The starting design is a 119-residue nanobody, and modelling finds no reliable way to seat it on its target, the chemoreceptor glutamine deamidase CheD of Bacillus velezensis. All structures and effects described here are predictions, and none rests on measurement.

Target sequence: MSRAEAAVVKVGIADVQVARYPDKIRTSGLGSCVGLVLYDKDKQTAGLVHVMLPDSGLSKTAELNRAKYADTAVKMTIDMLLKAGCRKFALKAKLAGGAEMFKFKMTNDLMKIGPRNVAAIKEQLSLYNIPVISEDTGGSSGRTIEFEPKSCMLHIRTVKQGETTI

Starting nanobody: DVQLVESGGGLVQAGGSLRLSCAASGFTSDFSITYWGRQAPGKGREWVSGIIVDWNSTAYASSVKGRFTISRDNAKNTLYLQMNNLKPEDTALYYCAKETLTPGSEEYWGQGTQVTVSS

Co-folded model of the target and the binder:
Amino acid sequence: MSRAEAAVVKVGIADVQVARYPDKIRTSGLGSCVGLVLYDKDKQTAGLVHVMLPDSGLSKTAELNRAKYADTAVKMTIDMLLKAGCRKFALKAKLAGGAEMFKFKMTNDLMKIGPRNVAAIKEQLSLYNIPVISEDTGGSSGRTIEFEPKSCMLHIRTVKQGETTI
Amino acid sequence: DVQLVESGGGLVQAGGSLRLSCAASGFTSDFSITYWGRQAPGKGREWVSGIIVDWNSTAYASSVKGRFTISRDNAKNTLYLQMNNLKPEDTALYYCAKETLTPGSEEYWGQGTQVTVSS
């Protein structure tokens, strides 16, 4: 039986998806949002979540989108990877985004969402004992990222700096 | 196409009030972080007020706290800035901004609405 062509799994804003080799997984529009990749190298499987906000605790809606918030998205992604056959002790992380996109002085720390997203994700990763292998966070440029489960490389494109790989 | 359109500016005497509106259209997702900024003639851009819709949390620059109130009408997809007790130093071009969630996009800006406060 011939194998289907490799696909790029696209992850929308406040969404999470899982991909396995030979597929790749991509998200765009990372301003203050953070793209978090969790992966198991030996299973050649990764989850990518596009996190928008650091904290779900102020949301009062009964139908909470757990992928939207750092404090719920990390566990949600872990659970999806475990269901996909990944091993918790083997999970590793790479992340990108968390920029400060506004082109003027921000005088209120509450509104510095980019850095707060990065900090909140790292706090959750620490809670679950998942090491951060590489990151490209902060700055002032929007990013598009794509992860390859076989190589475990995260490709990052920005308008100003072209492409980098981590 | 994506647009942010400010309105409600004008000429007002010191101590007066104005209500600015920012109507958003063409977006495929909710606003998550929206704010008002201003730019006085010959000066740099200054952040004025912001709102994080999910948290119903508001924040203000110290120069306007207690006088300005930011709010949002989700049904109309419209951001407001109520400006009370206006001072001559509030004279500026006021604009709204939203962090875009469109792939590869930058921050979206309106063209602005002029507020002129006479002494």

Numbering runs sequentially along each chain, without an antibody scheme. Residues belong to the binder unless assigned to the target, and each step is compared with the parent sequence, the best design up to that point.

Step 1 makes I52->L in CDR2 and E99->L in CDR3, where the uncertain pose leaves the old contacts undefined. With these substitutions the complex is predicted to be more stable, and both are kept. L52 rests against target L110 and M111, and L99 against target M101 and F102. Removing a charge from this hydrophobic surface plausibly helps, although the two effects cannot be separated.

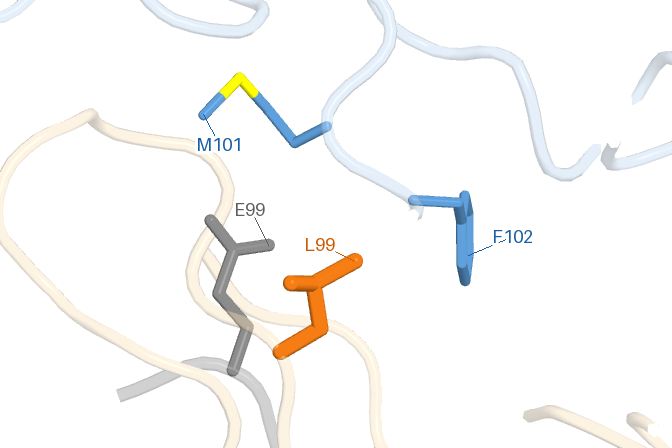
E99->L beside target M101 and F102, with the old binder laid onto the new pose (old side chain gray, new orange, target blue). Here and below, any dashes link polar atoms that lie close in one sampled model; the discussion ignores those that don't recur across predictions.

Step 2 makes T102->L, replacing a threonine that grazes target I13, G29, G31 and M101. The substitution appears beneficial to predicted binding and is retained. Leucine has the same light contacts, while neighbouring L101 now meets target M101. The more hydrophobic side chain may help CDR3 settle.

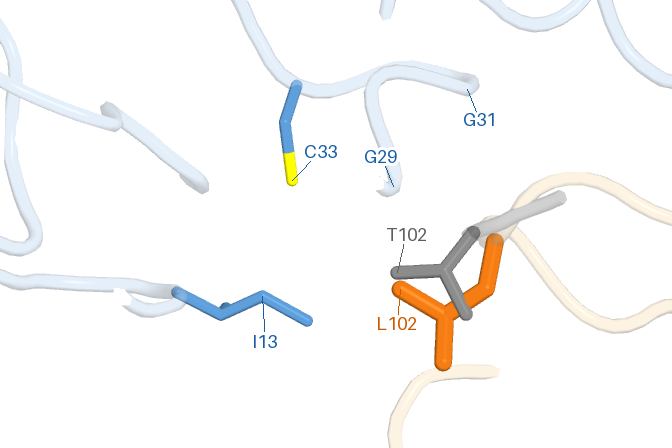
T102->L near target I13, G29, G31 and C33.

Step 3 combines W55->A, S57->T, P103->G and G104->N. W55 and S57 brush target K60 and L58 respectively, P103 lies against target G29, L30, G31 and G142, and G104 has no lasting partner. Modelling suggests better binding, and all four enter the parent sequence. A55 meets target L58, and T57 meets target L110 and M111. G103 forms a main-chain hydrogen bond with target G29, while N104 and S105 bond to the target backbone at G142 and M101. Unlike proline, glycine has a backbone NH and bends freely, which may account for part of the gain.

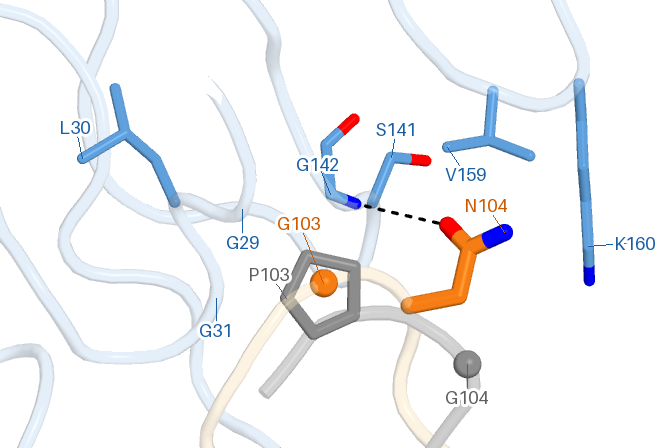
P103->G and G104->N among target G29, L30, G31 and G142.

Step 4 makes N56->G, at a residue in slight contact with target K60. Predicted affinity is slightly lower than for the parent sequence, which stands. Glycine keeps that contact, but packing shifts elsewhere: W47 gains target M111, for example, and F31 loses target C33. A looser CDR2 may be responsible.

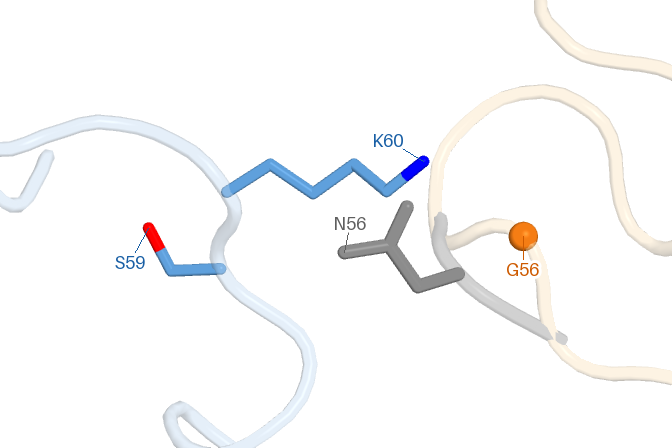
N56->G near target S59 and K60.

Step 5 introduces G50->W, V53->W, N56->Y and N104->D. G50 and N56 skim target M111 and K60, while V53 and N104 hydrogen-bond to target K60 and G142. Computed affinity decreases sharply, and the set is dropped. No reliable pose remains. Three new aromatic rings may crowd CDR2, but no single cause is identifiable.

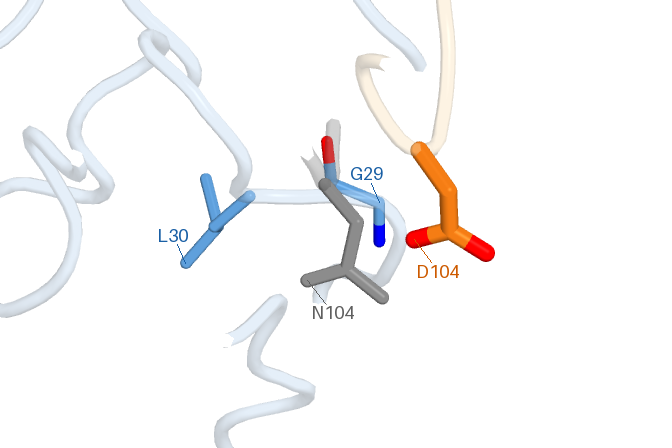
N104->D near target G29 and L30, with the old binder laid onto the new pose.

Step 6 makes V53->E, L99->V, T100->N and S105->G. The V53 backbone bonds to target K60, L99 covers target M101 and F102, and that methionine also touches T100 lightly and bonds to S105. The complex is expected to be about as stable as before, so the parent sequence stays. E53 adds a salt bridge to target K60, but V99 loses target F102 and G105 lacks the serine's hydrogen bond. Gains and losses may cancel.

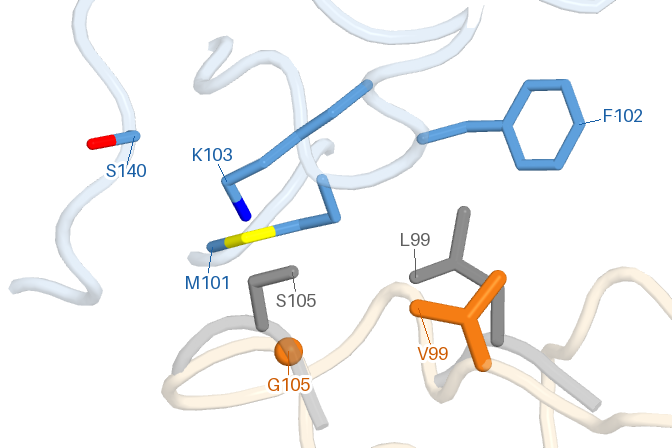
L99->V and S105->G beside target M101, F102 and K103.

Step 7 pairs T57->Y with N104->D. T57 lies on target L110 and M111, and N104 bonds to the backbone of target G142. The pair appears detrimental to modelled binding and is discarded. Y57 adds packing with target L58 and hydrogen bonds to target L110 and R116, and D104 keeps its bond. However, L52 loses target I113 and A59 loses target N108. The ring may displace its neighbours, or the new charge may be poorly accommodated.

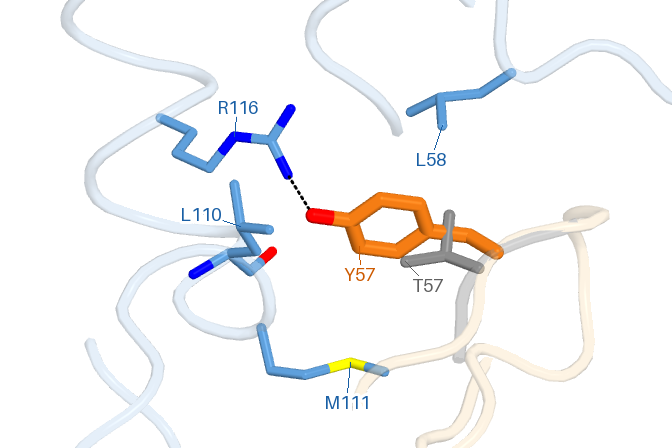
T57->Y among target L58, L110, M111 and R116.

Step 8 makes A59->S and L101->H. A59 contacts target N108 and M111, while L101 lies against target S32 and M101 and bonds to that serine through its backbone. The calculation suggests far poorer binding, and neither is kept. The binder has no dependable placement, perhaps because two nonpolar contact residues become polar together.

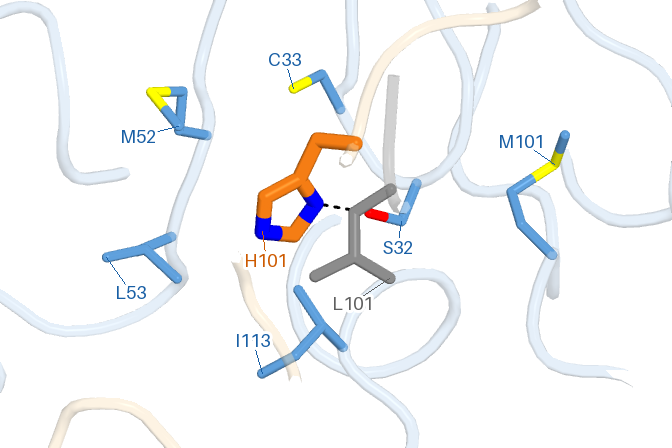
L101->H near target S32, C33, M101 and I113.

Step 9 combines S29->H, N56->G, T100->R and S105->G. S29 has no persistent contact, N56 grazes target K60, T100 grazes target M101, and S105 bonds to that methionine's backbone. Predicted affinity is higher, and this variant becomes the parent sequence. The new residues touch the target lightly at most. Elsewhere W47 gains target M111 and L101 gains target I113, while other contacts lapse. These shifts do not clearly explain the result, especially as N56->G alone is slightly unfavourable.

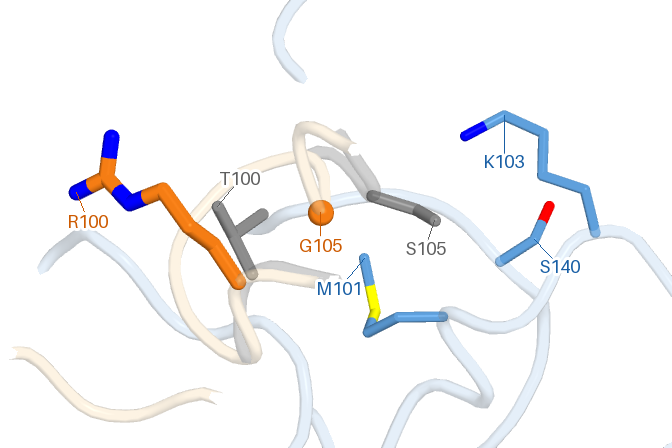
S105->G and T100->R near target M101, K103 and S140.

Step 10 makes T57->S, where threonine now only skims target L58, L110 and M111. Computed affinity roughly matches that of the parent sequence, which is retained. Serine still brushes target L58 and M111, suggesting that the lost methyl group contributes little.

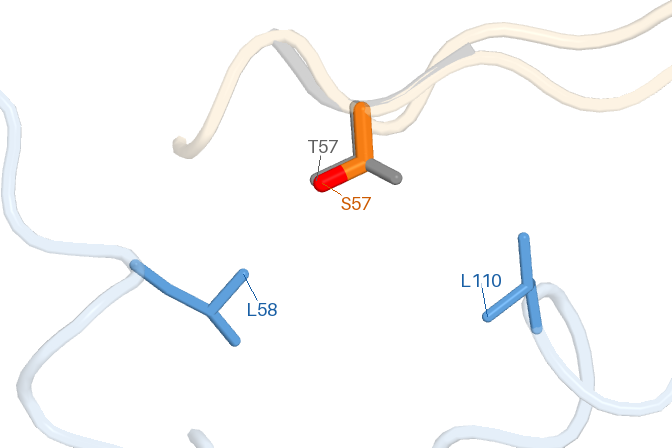
T57->S beside target L58 and L110.

Step 11 makes S32->Y and T34->S, at CDR1 positions without lasting target contact. With both in place, predicted stability is about the same, and they are not adopted. Neither new residue engages the target, which probably explains the tolerance despite some rearranged CDR2 contacts.

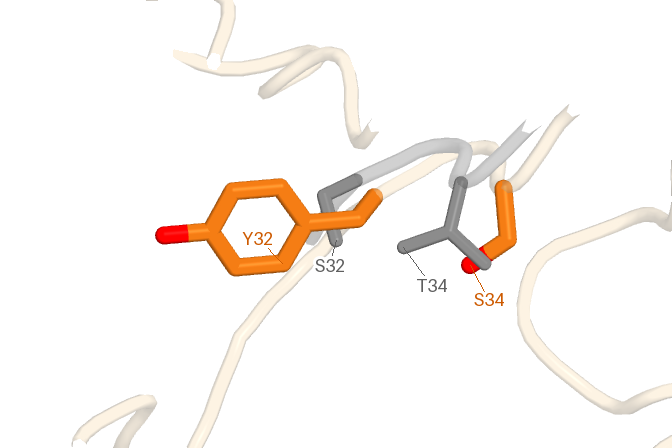
S32->Y and T34->S, with no target residue near enough to draw.

Step 12 pairs T34->S with L99->V. T34 has no steady partner, whereas L99 covers target M101 and F102. The pair appears harmful to predicted binding and is dropped. V99 reaches only target M101, W47 trades target N108 and M111 for F102, and L101 loses target I113. The shorter valine is the likelier cause, with its cost perhaps offset by the other substitutions in step 6.

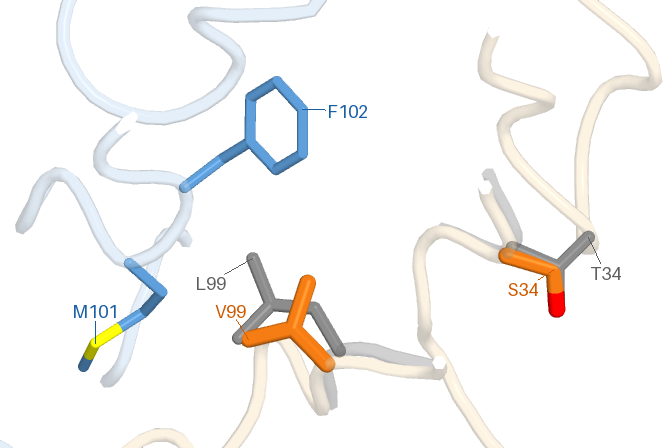
L99->V and T34->S with target M101 and F102.

Step 13 makes G56->D, where glycine lightly touches target K60. Modelling suggests essentially unchanged binding, and the parent sequence stands. D56 forms a salt bridge with target K60, but D54 loses its own with target K68, so one ion pair may simply replace another.

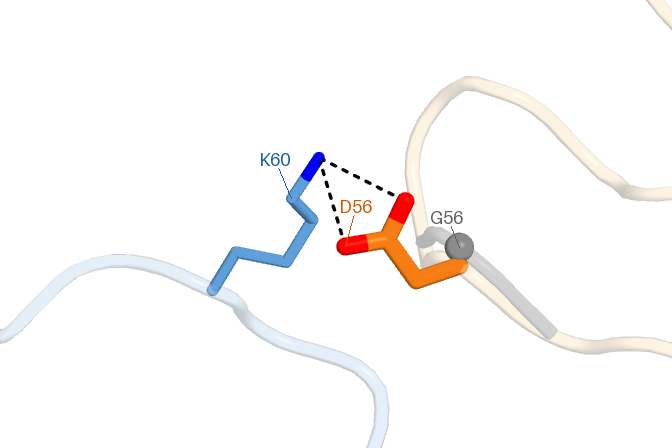
G56->D beside target K60.

Step 14 introduces D54->V, T57->R, L99->V and R100->D. D54 pairs with target K68 and L99 covers target M101 and F102, while T57 skims target L58, L110 and M111, and R100 skims target M101. Predicted affinity is lower, and the set is rejected. V54 meets target L53, R57 meets target L58 and bonds to target G57, and D100 stays peripheral. These contacts apparently fail to repay the lost salt bridge and reduced packing at position 99.

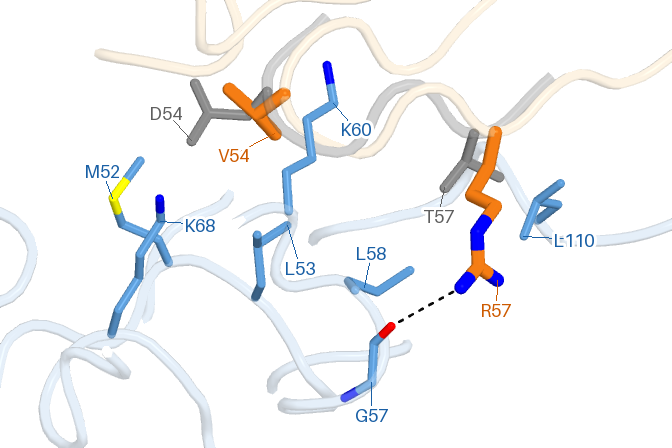
T57->R and D54->V among target L53, G57, L58 and K68.

Step 15 makes L101->Q. The leucine lies against target S32, M101 and I113 and shares a main-chain hydrogen bond with that serine. Computed affinity is about level with the parent sequence, so leucine stays. Glutamine keeps the main-chain bond and adds hydrogen bonding to target S32, but loses target I113. Polar contacts seem to compensate for hydrophobic ones here.

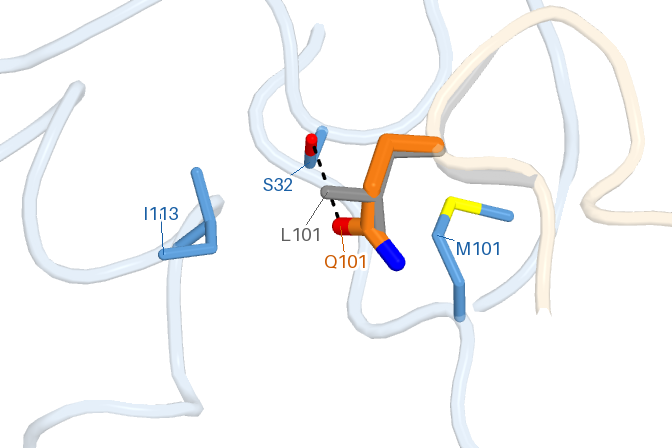
L101->Q beside target S32, M101 and I113.

Step 16 makes L99->M and G103->T. L99 rests on target M101 and F102, and G103 pairs with the backbone of target G29. The resulting complex is predicted to be far less stable, and neither is kept. M99 keeps both partners. T103 still bonds to target G29, though no longer main chain to main chain, and N104 loses its bond to target G142. Contacts from W47 and D54 also lapse. A branched residue at 103 may distort the loop, though its effect is not isolated.

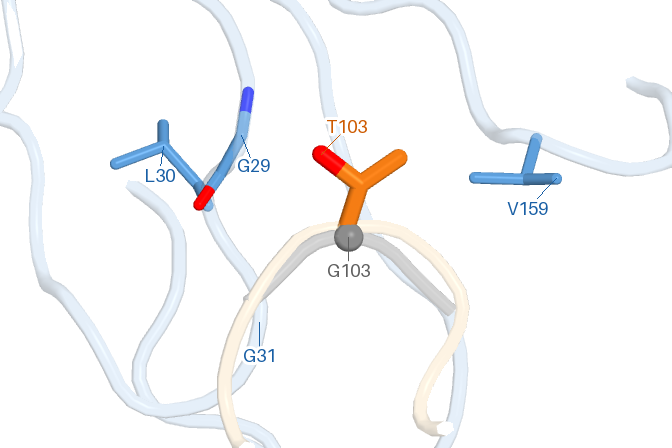
G103->T near target G29, L30, G31 and V159.

Step 17 pairs L101->H with N104->Y. L101 contacts target S32, M101 and I113, and N104 bonds to target G142. The pair appears severely detrimental to predicted binding and is discarded. No trustworthy pose emerges. Both variants containing H101 behave this way while glutamine is tolerated, so ring shape may matter more than polarity, although Y104 could also contribute.

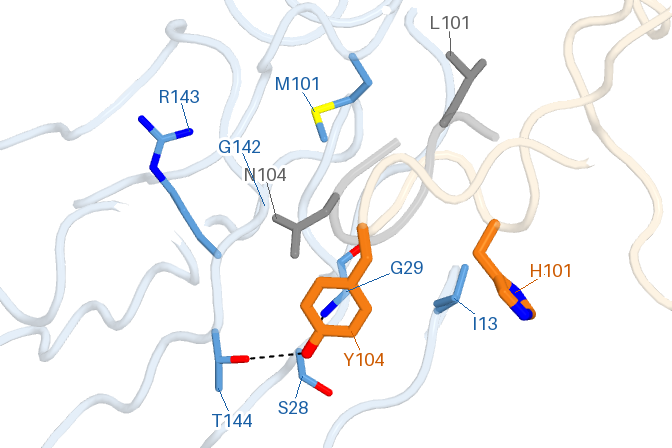
N104->Y and L101->H near target I13, G29, M101 and G142.

The best design overall comes from step 9 and carries S29->H, I52->L, W55->A, N56->G, S57->T, E99->L, T100->R, T102->L, P103->G, G104->N and S105->G. It has a well-defined modelled interface and is predicted to bind far better than the starting design.

Final nanobody: DVQLVESGGGLVQAGGSLRLSCAASGFTHDFSITYWGRQAPGKGREWVSGILVDAGTTAYASSVKGRFTISRDNAKNTLYLQMNNLKPEDTALYYCAKLRLLGNGEEYWGQGTQVTVSS

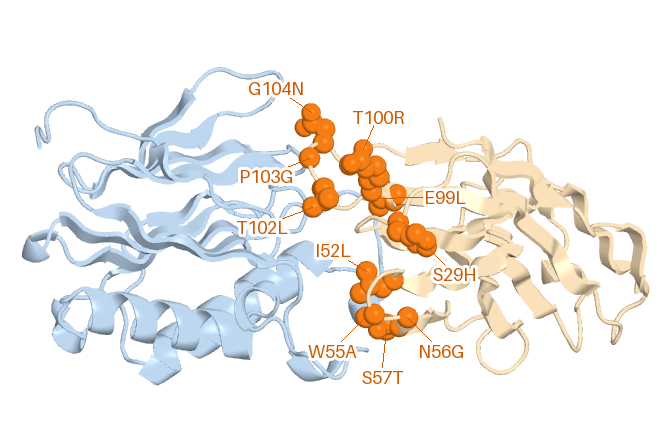
The final complex, with the target pale blue, the binder pale orange and side chains that differ from the start as orange spheres.

The predictions favour a binder that covers the target's hydrophobic stretch from M101 to I113. Leucine at binder position 99 spans target M101 and F102, while I33, Y35, W47, L52 and A59 cover the surrounding surface. F31 meets target C33, M52 and L53, and nearby A55 meets target L58 and D54 pairs with target K68.

In CDR3, the predictions favour close pairing with the target backbone: leucine or glutamine at 101 against target S32, glycine at 103 against target G29 and asparagine at 104 against target G142, with leucine at 102 resting on target I13. They disfavour combinations containing histidine at 101, threonine at 103, aspartate or tyrosine at 104, bulky additions to CDR2 and, usually, valine at 99. Added salt bridges to target K60 bring no net predicted gain, so a new contact is best weighed against those it displaces.